# Sequence edits in a 92-residue minibinder against a glyoxalase-like domain protein from Nocardia

The target surface covered by the binder combines a helix, a pair of strands and the loops around them. It offers a greasy, aromatic patch bordered by charged side chains of both signs. The target is a glyoxalase-like domain-containing protein from Nocardia, and the binder is a small helical protein. All structures and outcomes below are computed, not measured: they are plausible, but no experiment has checked them, and whether any design binds is unknown.

Target sequence: MQLKEIATPQDWADTYRELFGLPYVRVTSPGYVVLPLVESVAAVNTPEPLGALVLGEMTVRGIPGPVLVREHPPRRTFLAVFDGYPDLDRTARLDRQGVDIASHRSNVILPTGFGRHTHEGRWWARAPQRDESLPLLSEIVAAVERIAS

Starting binder sequence: LFEFLSEEEKREVKKRFLKEQKERLKNLDEREKKFLKKWFKQALKVKDEKRRIALLKVVFKQFFRDSLDPDFDEIIDNFDESDFKALYKAVK

Here is the predicted structure of the unmutated complex.
Amino acid sequence: MQLKEIATPQDWADTYRELFGLPYVRVTSPGYVVLPLVESVAAVNTPEPLGALVLGEMTVRGIPGPVLVREHPPRRTFLAVFDGYPDLDRTARLDRQGVDIASHRSNVILPTGFGRHTHEGRWWARAPQRDESLPLLSEIVAAVERIAS
Amino acid sequence: LFEFLSEEEKREVKKRFLKEQKERLKNLDEREKKFLKKWFKQALKVKDEKRRIALLKVVFKQFFRDSLDPDFDEIIDNFDESDFKALYKAVK
């Protein structure tokens, strides 16, 4: 069973890098698996209710990519390829909706357990797939703006 | 939580936070510094004080957010304009 084969934080980090192509994933003390947001990797964080609607919009439009749920506080994290920040006015409007964009010098904690209620308080609303490309940040931001408008 | 601290405790927490963030700002690469300076100048052009401070918060949240600091948003939400200017001076 794959769950038994992915039992340790290090096994998860290796799986994320090798199978799912998430670069530089590593284990930190005290044992969290993190995706550092370096080079072209970025993330969009939303409140949970908004994020559920955004994931639905992405699904309808055929926009792929993994989506995390954070338990406390309830949020969704959309992994992306960084293609630029929206301008300051757009970023400020997103911030008023509880939406922030993470890149450079940030980390995303990845789940190390199957299903919900992991010790990290993270799980996949949409899991990464083998050889799946991350969507562009601008695609995710556009989806967020369409829903939040 | 920050909101339950005395005024003196709040001052000390903000001072320590400022010192830590100034060190992080010194380590930004030149592209990041250029982007930060551009947005900072744009925010300062806004005449309404409330909107100006809100924009300054957005600018610095973009470069400062650290998933390991649970009080980050609460502390930065209590910054005034002089606190943001002190952070900006660390960008060279």
């Amino acid at each position: 069973m794959q769950l038994k084969e992915i039992a340790t934080p290090q096994d998860w980090a290796d799986t994320y890098r090798e199978l799912f192509g998430l670069p530089y994933v590593r284990v930190t003390s005290p044992g969290y698996v993190v995706l550092p947001l370096v080079e072209s990797v970025a993330a969009v964080n939303t409140p949970e209710p908004l994020g559920a609607l955004v994931l639905g919009e992405m699904t309808v439009r055929g926009i792929p990519g993994p989506v995390l749920v954070r338990e406390h506080p309830p949020r969704r994290t959309f992994l992306a390829v960084f293609d630029g920040y929206p301008d300051l006015d757009r970023t400020a409007r997103l911030d008023r909706q509880g939406v922030d964009i993470a890149s450079h010098r940030s980390n995303v904690i990845l789940p190390t357990g199957f299903g919900r209620h992991t010790h990290e308080g993270r799980w996949w609303a949409r899991a990464p797939q083998r050889d799946e490309s991350l969507p562009l940040l601008s695609e995710i931001v556009a989806a967020v703006e369409r829903i939040a408008s | 939580l920050f909101e339950f601290l005395s005024e003196e405790e709040k001052r000390e927490v903000k001072k320590r936070f400022l010192k830590e963030q100034k060190e992080r700002l010194k380590n930004l690469d030149e592209r990041e510094k250029k982007f930060l300076k551009k947005w900072f100048k744009q925010a300062l052009k806004v005449k309404d004080e409330k909107r100006r401070i809100a924009l300054l918060k957005v600018v610095f949240k973009q470069f400062f957010r650290d998933s390991l600091d649970p009080d980050f948003d609460e502390i930065i939400d209590n910054f005034d304009e002089s606190d943001f200017k002190a952070l900006y001076k660390a960008v060279k």

On the target, Tyr85, Leu88 and Thr91 form the greasy centre, with Asp89, Asp95 and Asp100 as acidic neighbours and His104 and Arg105 on a nearby loop. In the starting design, binder helix 2 supplies Arg31, Glu32, Phe35 and Trp39, and helix 3 supplies Leu55, Val58, Val59 and Gln62. Each step below edits the best design so far.

**Step 1.** Carrying Arg65Lys, the binder is predicted to form an interaction with the target that is weaker than that of the best design so far, which stays unchanged. Arg65 sits in the loop after helix 3, where it packs against target Asp100 and forms a salt bridge with it. The model does not place the lysine reliably. Lysine keeps the positive charge, so charge alone is probably not enough here.

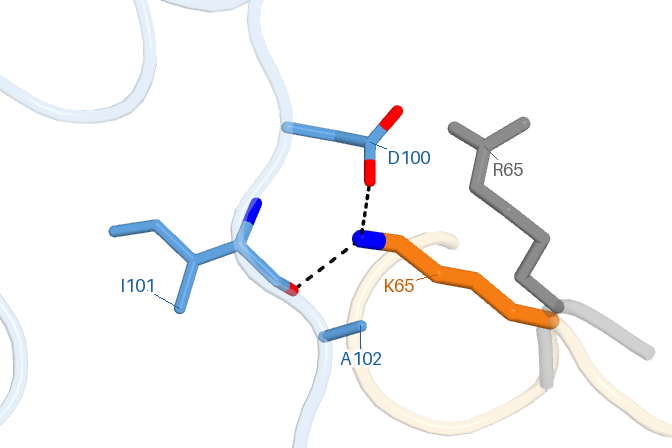
Arg65Lys, with the old side chain in gray, the new one in orange and target residues Asp100, Ile101 and Ala102 in blue. Each close-up shows one of several predicted models, with close polar atoms joined by dashes; only those that persist from model to model count as bonds in the text.

**Step 2.** With Arg24Tyr and Gln62Asp present, the binder's hold on the target is predicted to loosen greatly, and neither edit is kept. Arg24, on helix 1, has no steady target contact. Gln62, on helix 3, rests on target Tyr85 and hydrogen-bonds to the backbone of Ile101. No trustworthy placement exists for the new side chains. The negative charge that aspartate brings may be unwelcome at 62, but the two edits are not separated.

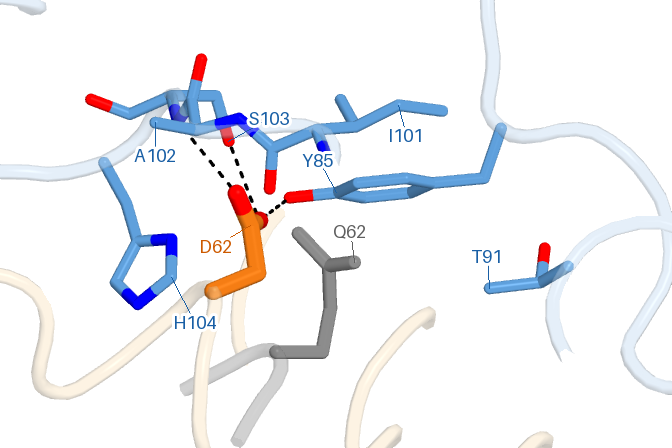
Gln62Asp, with target residues including Tyr85, Ile101 and His104.

**Step 3.** Incorporating Val58Ile is predicted to reduce affinity, so valine stays. Val58 lies on helix 3, against target Thr91, Ala92 and Asp95. Isoleucine is just as greasy but one carbon larger, and its position is not modelled with confidence. The likeliest reason is size: the space beside this target helix may be too tight for the extra carbon.

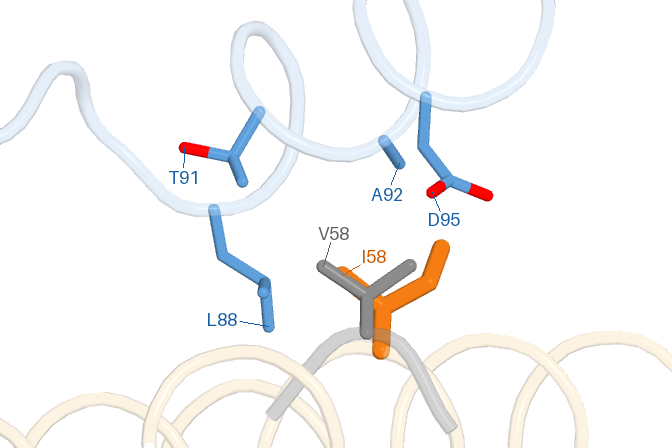
Val58Ile, with target residues Leu88, Thr91, Ala92 and Asp95.

**Step 4.** Next come Glu30Lys and Trp39His, both on helix 2. Together they are predicted to hurt binding, and the best design so far is retained. Glu30 makes no steady contact, whereas Trp39 covers target Tyr85, Leu88 and Thr91. The variant's contacts remain uncertain. Histidine is smaller and more polar than tryptophan, so it probably covers this greasy patch less well, though Glu30Lys may also contribute.

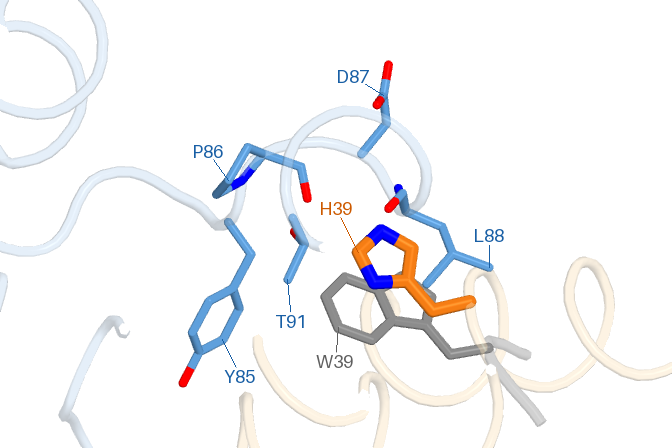
Trp39His, with target residues including Tyr85, Leu88 and Thr91.

**Step 5.** The Glu32Asp change is predicted to help binding, and it is carried forward. On helix 2, Glu32 packs against target His104 and pairs with Arg105; the shorter Asp32 instead hydrogen-bonds to Tyr85. Elsewhere, Arg31 gains a hydrogen bond to the backbone of target Glu39 and contact with Phe82, and Phe63 now touches Tyr85. Arg65 loses its contacts with Asp100, and Val58 loses Asp95. The shorter acid may allow a better overall fit, with the gains outweighing the losses.

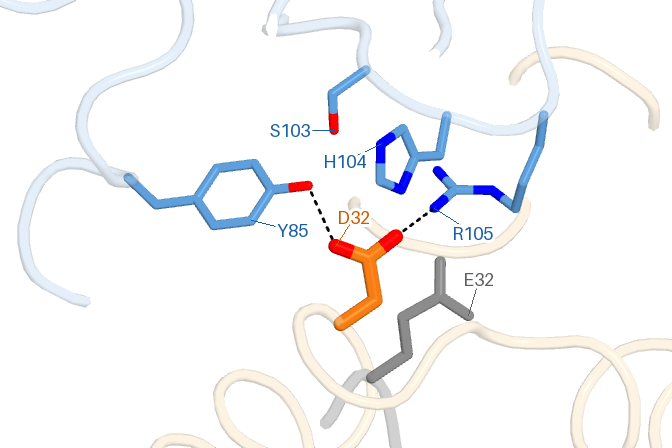
Glu32Asp, with target residues Tyr85, Ser103, His104 and Arg105.

**Step 6.** Carrying Trp39Glu and Ala43Ser, the binder is predicted to form a far weaker interaction than the best design so far, which stands. Trp39 again starts out against target Tyr85, Leu88 and Thr91, while Ala43, further along helix 2, only grazes Leu88. The altered interface cannot be read with confidence. A charged glutamate is a poor substitute for a broad aromatic ring on a greasy patch, which probably accounts for much of the loss, but serine's share is unknown.

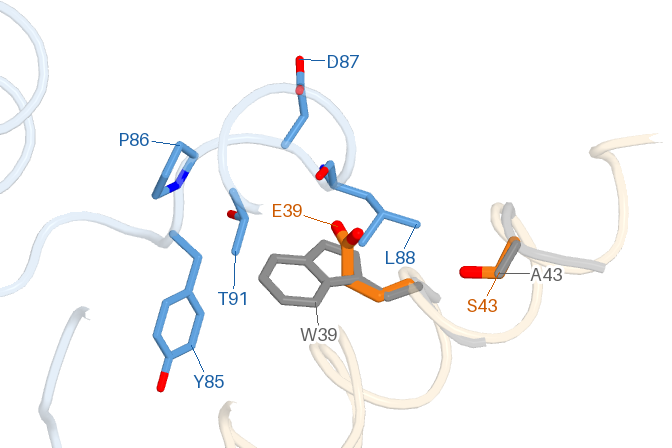
Trp39Glu and Ala43Ser laid onto the earlier design's pose, with target residues including Tyr85, Leu88 and Thr91.

**Step 7.** With Arg31Tyr and Ala43Arg present, the binder's hold is predicted to loosen greatly, and both edits are dropped. Arg31, on helix 2, hydrogen-bonds to the backbone of target Glu39 and to Ser103, and lies against Phe82. Ala43 makes only slight contact with Leu88. The model offers no dependable view of the replacements. Tyrosine lacks arginine's charge and much of its hydrogen-bonding capacity, a possible reason, although the bulky new arginine at 43 could be equally responsible.

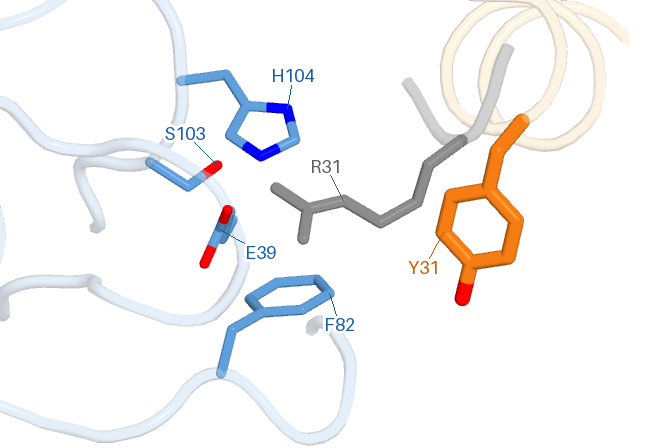
Arg31Tyr laid onto the earlier design's pose, with target residues Glu39, Phe82, Ser103 and His104.

**Step 8.** Incorporating Leu55Lys is not predicted to alter affinity noticeably, and leucine is kept. On helix 3, Leu55 packs on target Leu88; Lys55 gives that up for a salt bridge with Asp89. Meanwhile binder Arg51 loses its own salt bridge with Asp89, and Arg31 loses its bond to Glu39. Arg65 regains Asp100 and Val58 regains Asp95. One positive charge seems simply to replace another at Asp89, which would fit the even result.

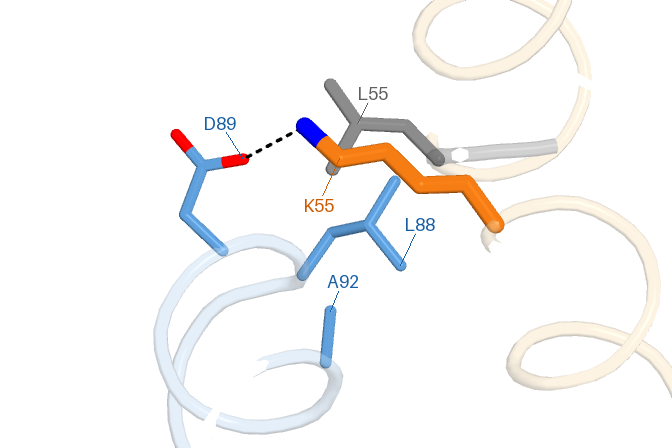
Leu55Lys, with target residues Leu88, Asp89 and Ala92.

**Step 9.** This step pairs Asp29Glu with Val59Leu. The combination is predicted to hurt binding badly, and it is not adopted. Asp29, in the loop before helix 2, packs against target His104 and hydrogen-bonds to it; Val59, on helix 3, packs on Leu88. Where the new side chains settle is unclear. Each edit preserves the chemistry but adds one carbon, so tight spacing at one or both sites is a plausible cause.

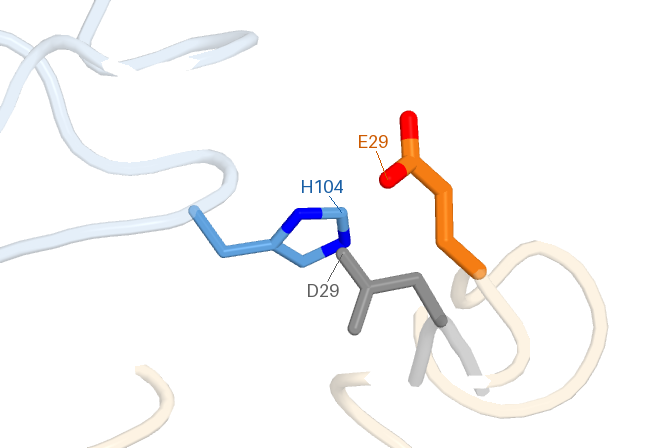
Asp29Glu, with target residue His104.

**Step 10.** The Trp39Arg change is predicted to hurt binding, so tryptophan remains. Arg39 hydrogen-bonds to the backbone of target Pro86 and lies against Asp87 and Leu88, but no longer covers Tyr85 or Thr91. Lys61 gains a salt bridge with Asp95, yet Arg31 loses Glu39 and Phe82, and Asp32 loses Tyr85. Arginine has no aromatic ring to cover the greasy patch, and its new polar contacts apparently do not make up for that.

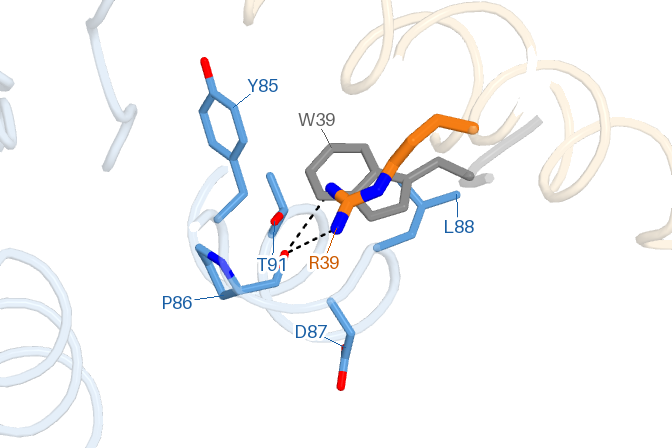
Trp39Arg, with target residues including Tyr85, Pro86, Asp87 and Leu88.

**Step 11.** Carrying Leu55Trp and Phe63Trp, both on helix 3, the binder is predicted to interact far more weakly than the best design so far, which is unchanged. Leu55 packs on target Leu88. Phe63 packs on Tyr85, and its backbone also hydrogen-bonds to Arg105. The variant's interface is not resolved with confidence. Tryptophan is larger than either original side chain, so crowding is a reasonable suspicion, but the step cannot say at which site.

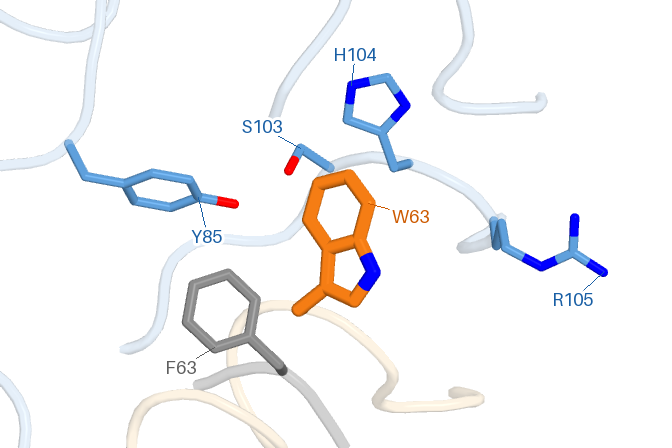
Phe63Trp, with target residues Tyr85, Ser103, His104 and Arg105.

**Step 12.** With Phe35Met and Gln62Ala present, the binder's hold is predicted to stay about the same, and the edits are not carried forward. Phe35 gives up target Phe82 and Tyr85, and Met35 finds no steady contact. Ala62 merely brushes Tyr85, without the bond to Ile101. Arg31 and Asp32 also lose contacts, while binder Gln42 gains Leu88, Val58 gains Asp95 and Arg65 regains its salt bridge with Asp100. These gains may offset the losses, but the contacts do not settle it.

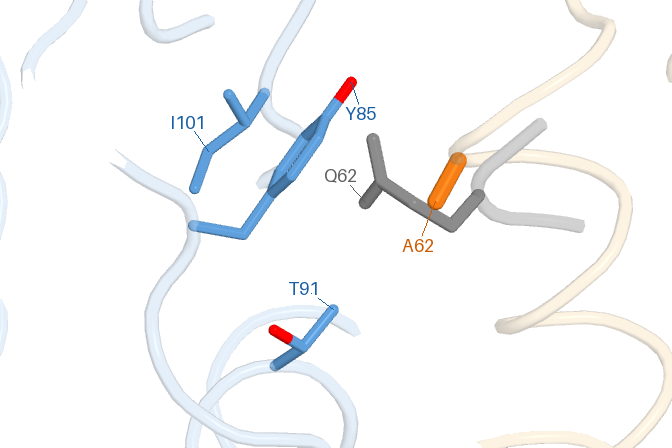
Gln62Ala, with target residues Tyr85, Thr91 and Ile101.

**Step 13.** Incorporating Leu68Glu is predicted to boost affinity, and the edit is carried forward. Position 68 is in the loop between helices 3 and 4, and neither leucine nor glutamate has a steady target contact there. Elsewhere, Asp32 now packs on target Tyr85, and Arg65 regains both its packing and its salt bridge with Asp100. Those gains may contribute, but nothing the new side chain touches explains the result.

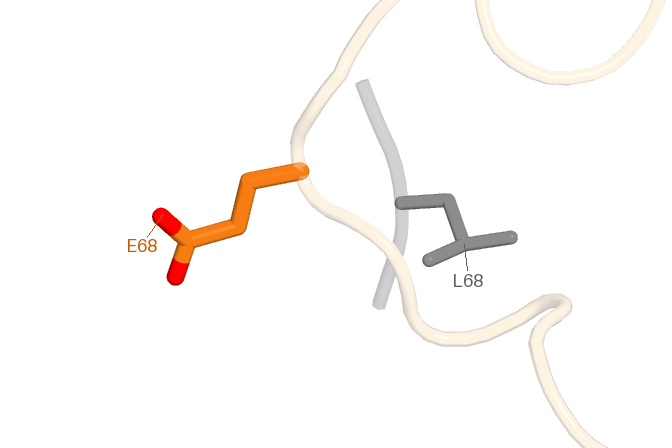
Leu68Glu, with the old binder laid onto the new pose and no target residue close enough to be drawn.

**Step 14.** Consider Pro70Asp, at helix 4. It is not predicted to change binding appreciably, and proline is retained. Neither side chain has a steady contact with the target. The one recorded difference lies elsewhere: Arg31 loses its hydrogen bond to target His104 and its packing there. A site this far from the target would be expected to have little direct influence.

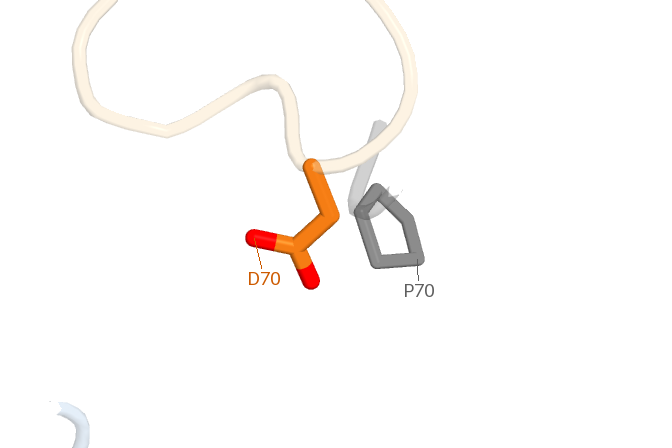
Pro70Asp, with no target residue close enough to be drawn.

**Step 15.** The Lys61Tyr change is predicted to hurt binding severely, and lysine stays. Lys61, on helix 3, has no steady contact in the best design so far, and Tyr61 just grazes target Asp95. Asp29 gains a hydrogen bond to His104, while Asp32 loses its packing on Tyr85. Removing a positive charge near acidic Asp95 is a likely factor, though the contacts alone hardly explain so large a drop.

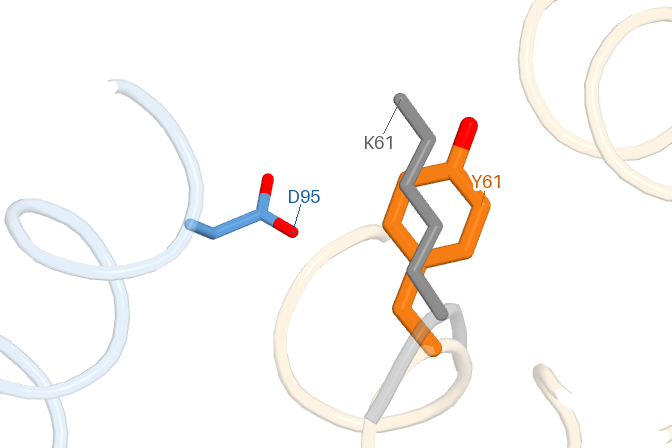
Lys61Tyr, with target residue Asp95.

**Step 16.** Carrying Ala54Glu and Ser67Gly, the binder is predicted to form a stronger interaction than the best design so far, and both edits are kept. On helix 3, Ala54 has no steady contact, but Glu54 forms a salt bridge with target Arg96. In the loop, neither Ser67 nor Gly67 touches the target steadily. Glu68, already present, gains salt bridges with Arg70 and Arg75, while Arg65 loses its packing on Asp100. The added opposite-charge pairs probably help, but the two edits' shares are not separated.

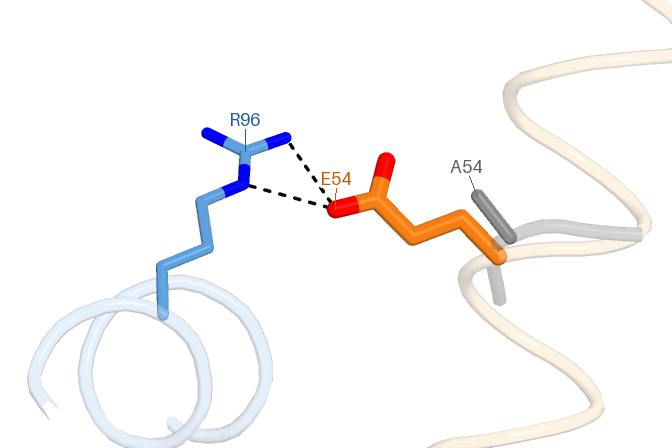
Ala54Glu, with target residue Arg96.

The best design overall is the one from step 16, carrying Glu32Asp, Ala54Glu, Ser67Gly and Leu68Glu. It is predicted to bind far better than the starting design.

Final binder sequence: LFEFLSEEEKREVKKRFLKEQKERLKNLDERDKKFLKKWFKQALKVKDEKRRIELLKVVFKQFFRDGEDPDFDEIIDNFDESDFKALYKAVK

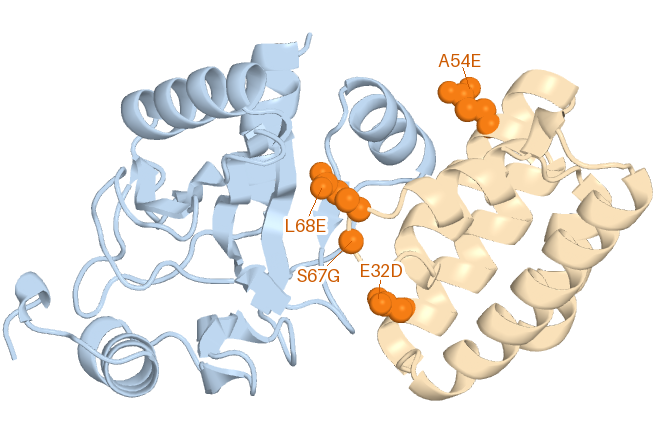
The whole final complex, with the target in pale blue, the binder in pale orange and the side chains that differ from the start as orange spheres.

**What this target wants from a binder**

The predictions favor a broad aromatic side chain at binder position 39, over target Tyr85, Leu88 and Thr91. Histidine, glutamate and arginine all score as losses there, although only arginine was tried alone. Around it, compact greasy side chains suit helix 3: Val58 loses out to isoleucine, and added bulk at 55, 59 or 63 is suspect, though those larger residues were tried only in pairs. Position 55 also appears to accept lysine, which can reach Asp89.

Charge should complement the rim. Acids at 54 and 68 face target Arg96, Arg70 and Arg75, while Lys61 and Arg51 face Asp95 and Asp89. Losing the lysine at 61 is predicted to be costly. At 32, the shorter aspartate, which reaches Tyr85, is preferred to glutamate. Arg65 is preferred to lysine, even though its contact with Asp100 comes and goes, and Arg31 is best left alone until it is tested by itself.

Position 62 appears to tolerate alanine alongside Phe35Met, but aspartate there is a risk, with the doubt that it was tried only with Arg24Tyr. The main things to avoid are polar replacements for Trp39, extra bulk at Val58 and the loss of positive charge at 61.